Client: The target is an SprT-like domain-containing protein from Bacteroidota: MMIEFENIRSVKFQDLICDVMEFGRKKLFPRHKHVYINIIAMRNKGVYGDCMYEDDRDFTIRFDTTLSQKEIVTTLLHELVHVKQYLYKEEMDYDLPYEKRPHEIEALVKEKQLTEAYYGQT

The starting design is a 91-residue minibinder: SKSELLRELLEEVAEKVAKEKGLKTVEELVRYIARNQSVQEIIEALRAQLEKNGGTDEDLPLDFSPEMNAELSRIFAKDFGVGIDFHPKNN

Predicted structure:
């Protein structure tokens, strides 16, 4: 997995993000090693973050700068679930109400599981 | 419908940005907006355009709800071919 950063200057923080993203990759899409992700910190009222499909195996993940470190980790793992959904060409059923969309339910369930697993490491 | 109004507002906002950036198609404009603006900036621009058109919250409640974010994702993907998924905060 190749990661570029925008608006994130701390090397220590970049190292944390890389560790979280590789943890998430190994759990969600272990066979996809050649994925390019641009990670952007930006102020974003009302959302934790978002995931944008760029092309092929190229994605942009953004997160809100006001989040705590734990919230950023949780958000990155949430957005990686969307990366998995795009890589596997999973269908998005936009005709369902938001709370019943399978891809959003999966992301919300797995973010919790992956965050607990990440912080439960010794 | 509220979805049609939201889509039309997004096109109007996109066209305004187009004049500033020299972009040629609506799909290129919407992709540029998605890549270069936060959902906060997008919703604020939509609110401004709705108000300019004489509309109110009663016509289209532009908020940061999970429902609004989900509808924006649907419109981006289905109407403009732009895959973006917003993760809304709880209100």
């Amino acid at each position: 997995m190749m990661i570029e950063f925008e608006n994130i200057r701390s090397v220590k923080f970049q190292d944390l993000i890389c560790d979280v993203m590789e943890f998430g990759r190994k759990k969600l899409f272990p066979r996809h090693k050649h994925v390019y992700i641009n990670i952007i910190a930006m102020r974003n009222k009302g959302v934790y973050g978002d995931c944008m499909y760029e092309d092929d195996r190229d994605f942009t993940i953004r997160f809100d700068t006001t989040l705590s470190q734990k919230e950023i980790v949780t958000t990155l793992l949430h957005e990686l679930v969307h990366v998995k959904q795009y890589l596997y060409k999973e269908e998005m059923d936009y005709d369902l109400p938001y709370e019943k969309r399978p891809h959003e339910i999966e992301a919300l369930v797995k973010e919790k599981q992956l965050t607990e697993a990440y912080y439960g490491q010794t | 419908s509220k979805s049609e109004l939201l889509r039309e507002l997004l096109e109007e906002v996109a066209e305004k940005v187009a004049k500033e950036k020299g972009l040629k198609t609506v799909e290129e404009l919407v992709r540029y907006i998605a890549r270069n603006q936060s959902v906060q900036e997008i919703i604020e621009a939509l609110r401004a355009q709705l108000e300019k058109n004489g509309g109110t919250d009663e016509d289209l409640p532009l908020d940061f709800s999970p429902e609004m974010n989900a509808e924006l994702s649907r419109i981006f993907a289905k109407d403009f071919g732009v895959g973006i998924d917003f993760h809304p905060k709880n209100n």

Where do they meet?

Consultant: All structures and effects on binding here are computed, not measured. The binder's strand and flanking residues, Gly83 to Lys89, form backbone hydrogen bonds along the target from Gly46 to Tyr53. Binder helix 2 lies against target Met52, Glu54 and Arg62, and helix 4 against target Tyr94 and Tyr98.

Client: What does asparagine in place of the binder's Gln37 do?

Consultant: Predicted binding is essentially unchanged. Either loop residue hydrogen-bonds to target Arg62 through its backbone, so shortening the side chain probably matters little.

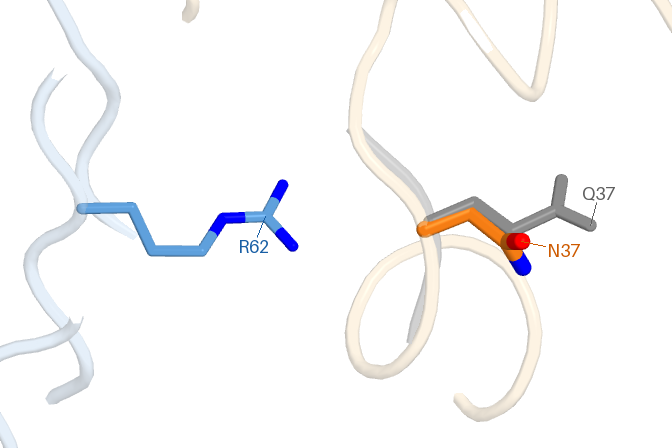
Asparagine in place of Gln37 near target Arg62, with the old side chain gray, the new one orange and target residues blue. Here and below, any dashes link polar atoms that lie close in one sampled model; the text follows the consensus of the predictions, so the two can differ.

Client: And leucine in place of Phe64, with methionines in place of Gly83 and Ile84?

Consultant: This variant ranks higher and becomes the baseline. Met83 keeps glycine's backbone bond to target Tyr53 and adds packing against target Tyr53, Tyr86, Met92 and Tyr94. Leu64 and Met84 keep their predecessors' partners. Filling that hydrophobic patch plausibly helps, though no substitution is isolated.

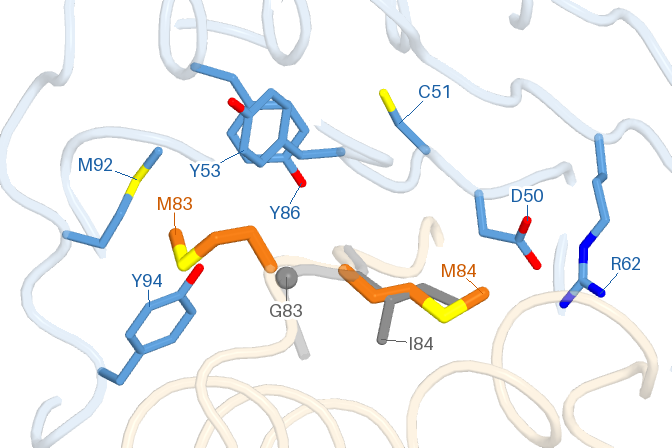
Methionines in place of Gly83 and Ile84, with target Asp50, Tyr53, Tyr86, Met92 and Tyr94.

Client: Phenylalanine in place of Asn69?

Consultant: It is predicted to strengthen binding and is carried forward. In helix 4, asparagine only grazes target Gly46 and Val47. The larger ring rests against both, probably covering nonpolar surface better than an amide can.

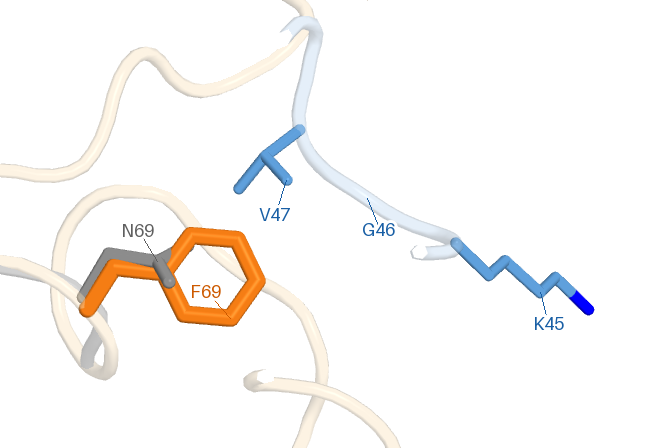
Phenylalanine in place of Asn69, with target Lys45, Gly46 and Val47.

Client: Leucine in place of Val39?

Consultant: It ranks about level, so valine stays. Both helix 3 residues touch target Val47 and bond through the backbone to target Asn44; the extra carbon finds no new partner.

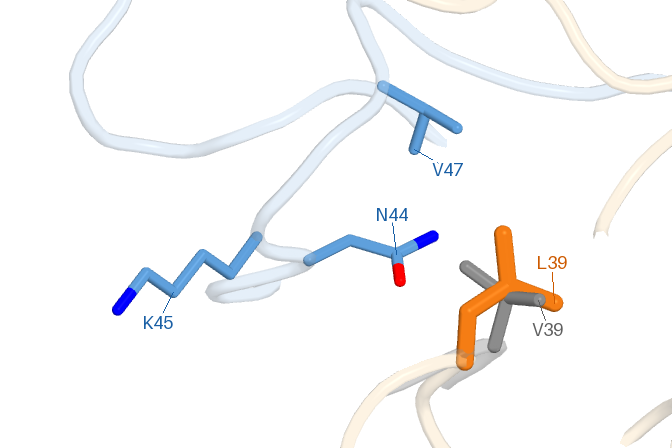
Leucine in place of Val39, with target Asn44, Lys45 and Val47.

Client: Lysine in place of Arg74?

Consultant: Predicted binding holds steady, and arginine stays. Lysine preserves this helix 4 position's charge and its contact with target Tyr94. A new salt bridge to target Asp95 brings no evident benefit.

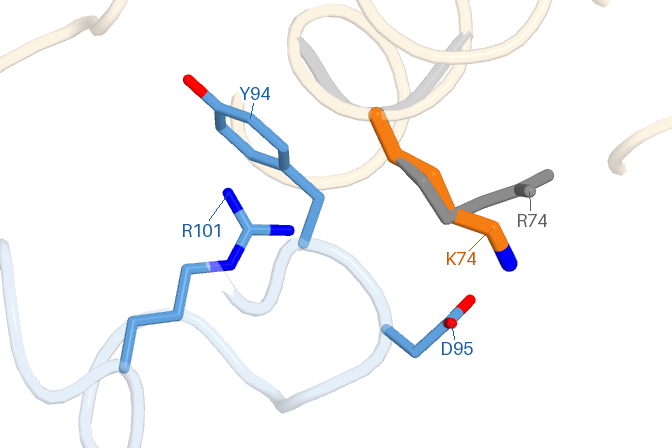
Lysine in place of Arg74, with target Tyr94, Asp95 and Arg101.

Client: Methionine in place of Pro88?

Consultant: Predicted binding is far weaker. This strand residue still touches target Tyr98 and adds target Val47, but helix 2 loses contacts with target Met52, Glu54 and Arg62, and binder Arg74 nears the like-charged target Arg101. A shifted fit may outweigh the local gain.

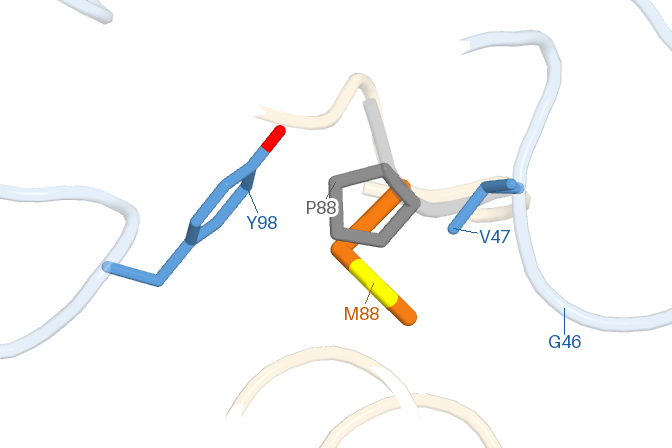
Methionine in place of Pro88, with target Gly46, Val47 and Tyr98.

Client: What about leucine in place of Val39, with lysines in place of Arg74 and Ala77?

Consultant: The ranking hardly moves, and none is kept. Leu39 and Lys74 behave as they do singly, while Lys77 leans on target Tyr94 as alanine does.

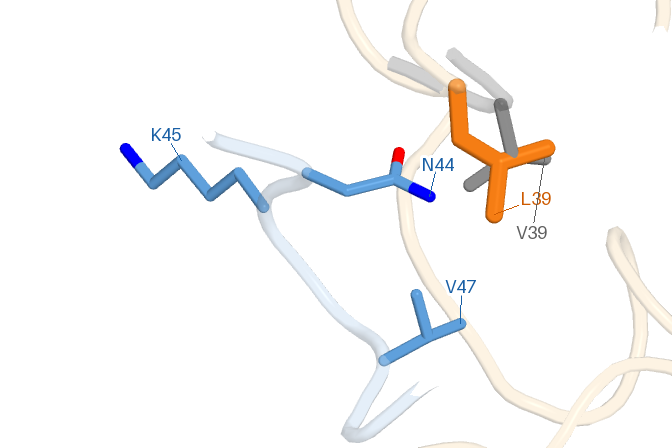
Leucine in place of Val39 in the combined variant, with target Asn44, Lys45 and Val47.

Client: And lysine in place of Ala77 alone?

Consultant: It performs about equally in silico, leaving the baseline as it is. Contact with target Tyr94 persists, so this helix 4 position apparently has room for a long side chain.

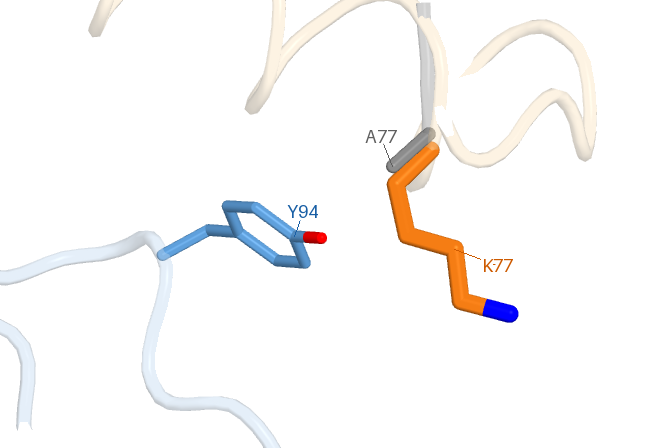
Lysine in place of Ala77, with target Tyr94.

Client: Glutamate in place of Arg31, leucine in place of Arg35 and arginine in place of Lys89?

Consultant: Together they underperform in silico. In helix 2, Glu31 still touches target Met52, but Leu35 forfeits salt bridges to target Glu54 and the binder's own Glu6. Arg89 keeps the bridge to target Asp64 and adds a hydrogen bond to target Thr66. Losing positive charge on helix 2 may be the cost.

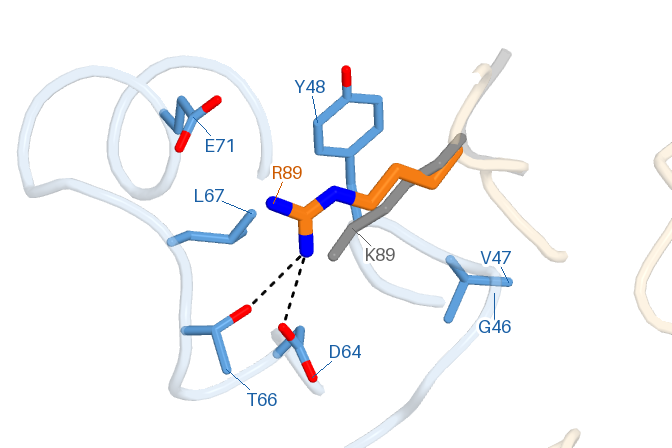
Arginine in place of Lys89, with target Val47, Tyr48, Asp64 and Thr66.

Client: Proline in place of Ala77?

Consultant: It ranks far lower, and no reliable bound arrangement emerges. Proline lacks the backbone hydrogen a helix needs, so it probably distorts helix 4 beside target Tyr94.

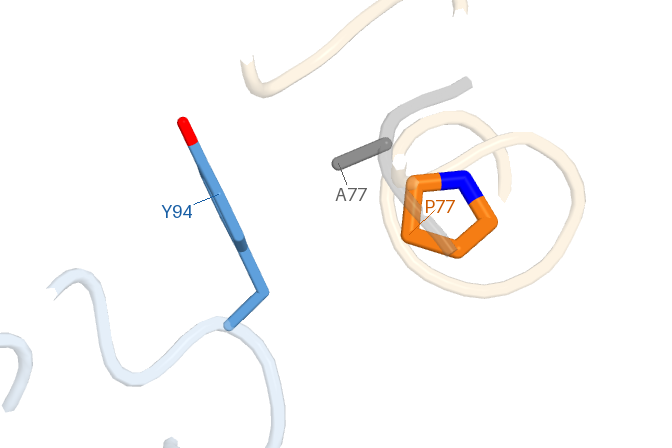
Proline in place of Ala77, overlaid on the earlier design's pose, with target Tyr94.

Client: Lysine in place of Arg35, tyrosine in place of Ala70 and phenylalanine in place of Lys89?

Consultant: These are predicted to weaken binding. Lys35 still pairs with target Glu54, but Tyr70 loses the backbone bond to target Arg101, and Phe89 trades the bridge to target Asp64 for contact with target Leu67. Either polar loss could contribute.

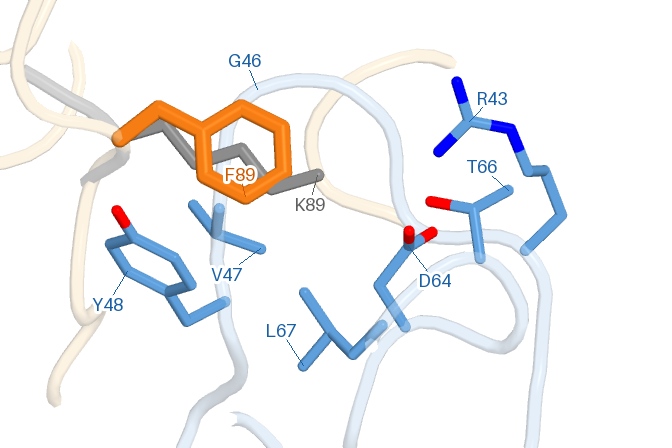
Phenylalanine in place of Lys89, with target Val47, Tyr48, Asp64 and Leu67.

Client: Tyrosine in place of Pro88?

Consultant: Predicted binding is similar, and proline stays. Tyrosine keeps the packing against target Tyr98 and, like methionine, adds a backbone bond to it. Proline thus seems dispensable, and local contacts don't explain why methionine fares so differently.

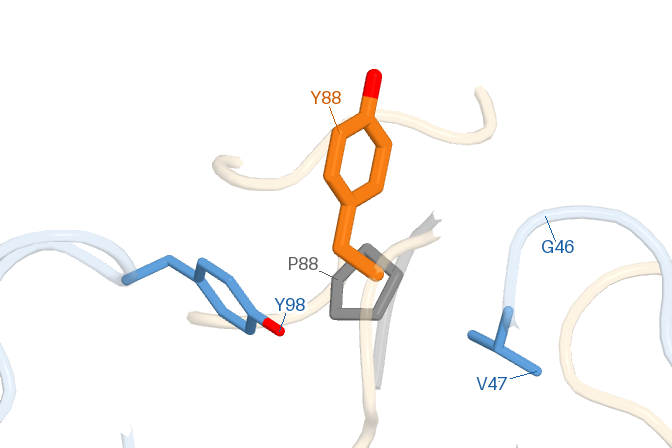
Tyrosine in place of Pro88, with target Gly46, Val47 and Tyr98.

Client: Histidine in place of Arg74?

Consultant: This one ranks lower. Histidine touches target Tyr94 and hydrogen-bonds to target Asp95, but binder Lys78 loses its salt bridge to that aspartate. Since lysine is tolerated, a long, positive side chain may suit position 74.

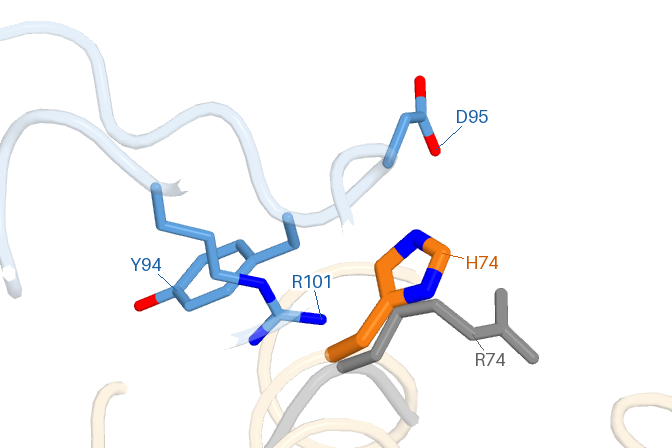
Histidine in place of Arg74, with target Tyr94, Asp95 and Arg101.

Client: Tryptophan in place of Arg31, aspartate in place of Ser38 and asparagine in place of Arg74?

Consultant: The variant underperforms heavily in silico. Trp31 and Asn74 retain their packing, but Asp38 loses hold of target Met42 and Asn44, and binder Gln37 no longer bonds to target Arg62. A disturbed loop and lost positive charges are both possible causes.

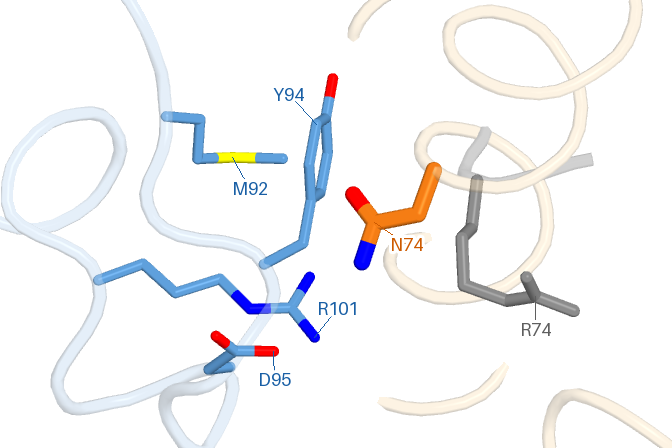
Asparagine in place of Arg74, with target Met92, Tyr94, Asp95 and Arg101.

Client: Alanine in place of Pro66, tyrosine in place of Ala77 and asparagine in place of His87?

Consultant: Predicted binding is comparable, so the baseline stands. Position 66 still just brushes target Tyr98, and Tyr77 meets target Tyr94. Asn87 loses target Leu108 but keeps the backbone bonds to target Tyr48 and Gly49, which may matter more.

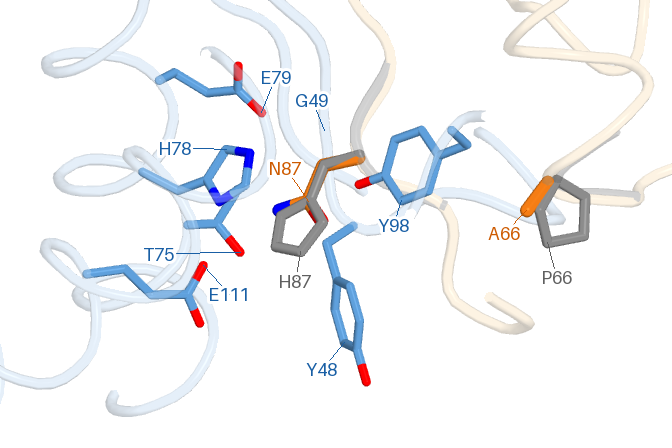
Asparagine in place of His87 and alanine in place of Pro66, with target Tyr48, Gly49, His78 and Tyr98.

Client: Asparagine in place of Arg35, tyrosine in place of Arg74 and leucine in place of Lys89?

Consultant: Predicted binding is weaker. Asn35 reduces the salt bridge with target Glu54 to a hydrogen bond, Tyr74 bonds to target Asp95, and Leu89 cannot pair with target Asp64. Each removes a positive charge near a target carboxylate, plausibly a shared cost.

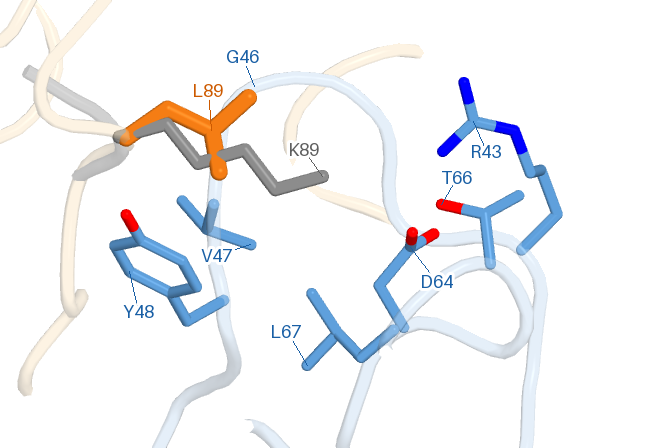
Leucine in place of Lys89, with target Gly46, Val47, Tyr48 and Asp64.

Client: Glycine in place of Leu29?

Consultant: It outperforms the baseline in silico and is kept. Neither residue at this helix 2 position makes lasting contact with the target. Elsewhere, binder Phe86 gains target Val47, while binder Ser38 and Gln40 each lose an interaction. Those shifts also occur in lower-ranked variants, so the contacts don't explain the gain.

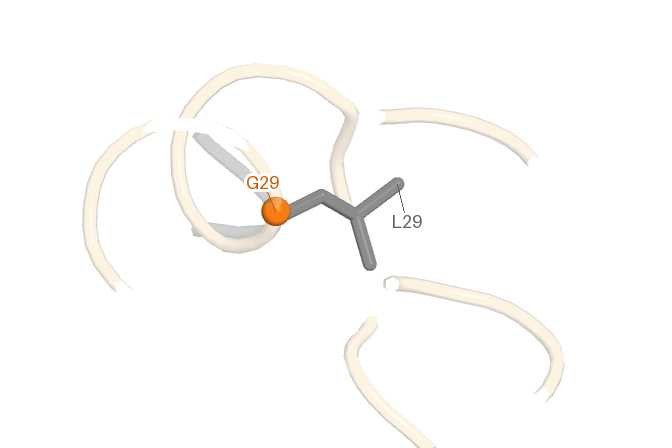
Glycine in place of Leu29, with no target residue close enough to draw.

Client: Which design is best overall?

Consultant: The one combining Gly29, Leu64, Phe69, Met83 and Met84, which ranks far higher than the start and has a confidently predicted interface: SKSELLRELLEEVAEKVAKEKGLKTVEEGVRYIARNQSVQEIIEALRAQLEKNGGTDEDLPLDLSPEMFAELSRIFAKDFGVMMDFHPKNN

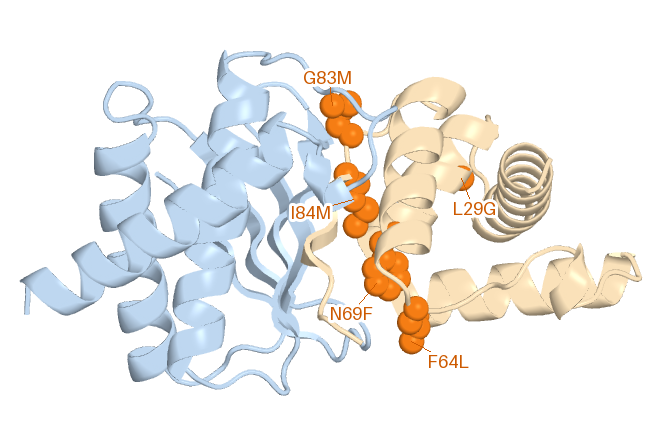
The final complex, with the target pale blue, the binder pale orange and side chains that differ from the start as orange spheres.

Client: What does this target want from a binder?

Consultant: The predictions favor backbone pairing through binder positions 83, 85, 87 and 89, supported by hydrophobic side chains. Phe69 against target Gly46 and Val47 is the clearest case. Met83 among the target's tyrosines is favored as a group with Leu64 and Met84, and Gly29 helps for unclear reasons.

They also favor long, positive side chains at binder positions 35, 74 and 89, near target Glu54, Asp95 and Asp64 respectively, though only 74 is examined alone. Binder positions 37 and 39 tolerate conservative substitutions, and 77 accepts larger residues. They disfavor proline at 77, methionine at 88 and histidine at 74, and, less certainly, aspartate at 38.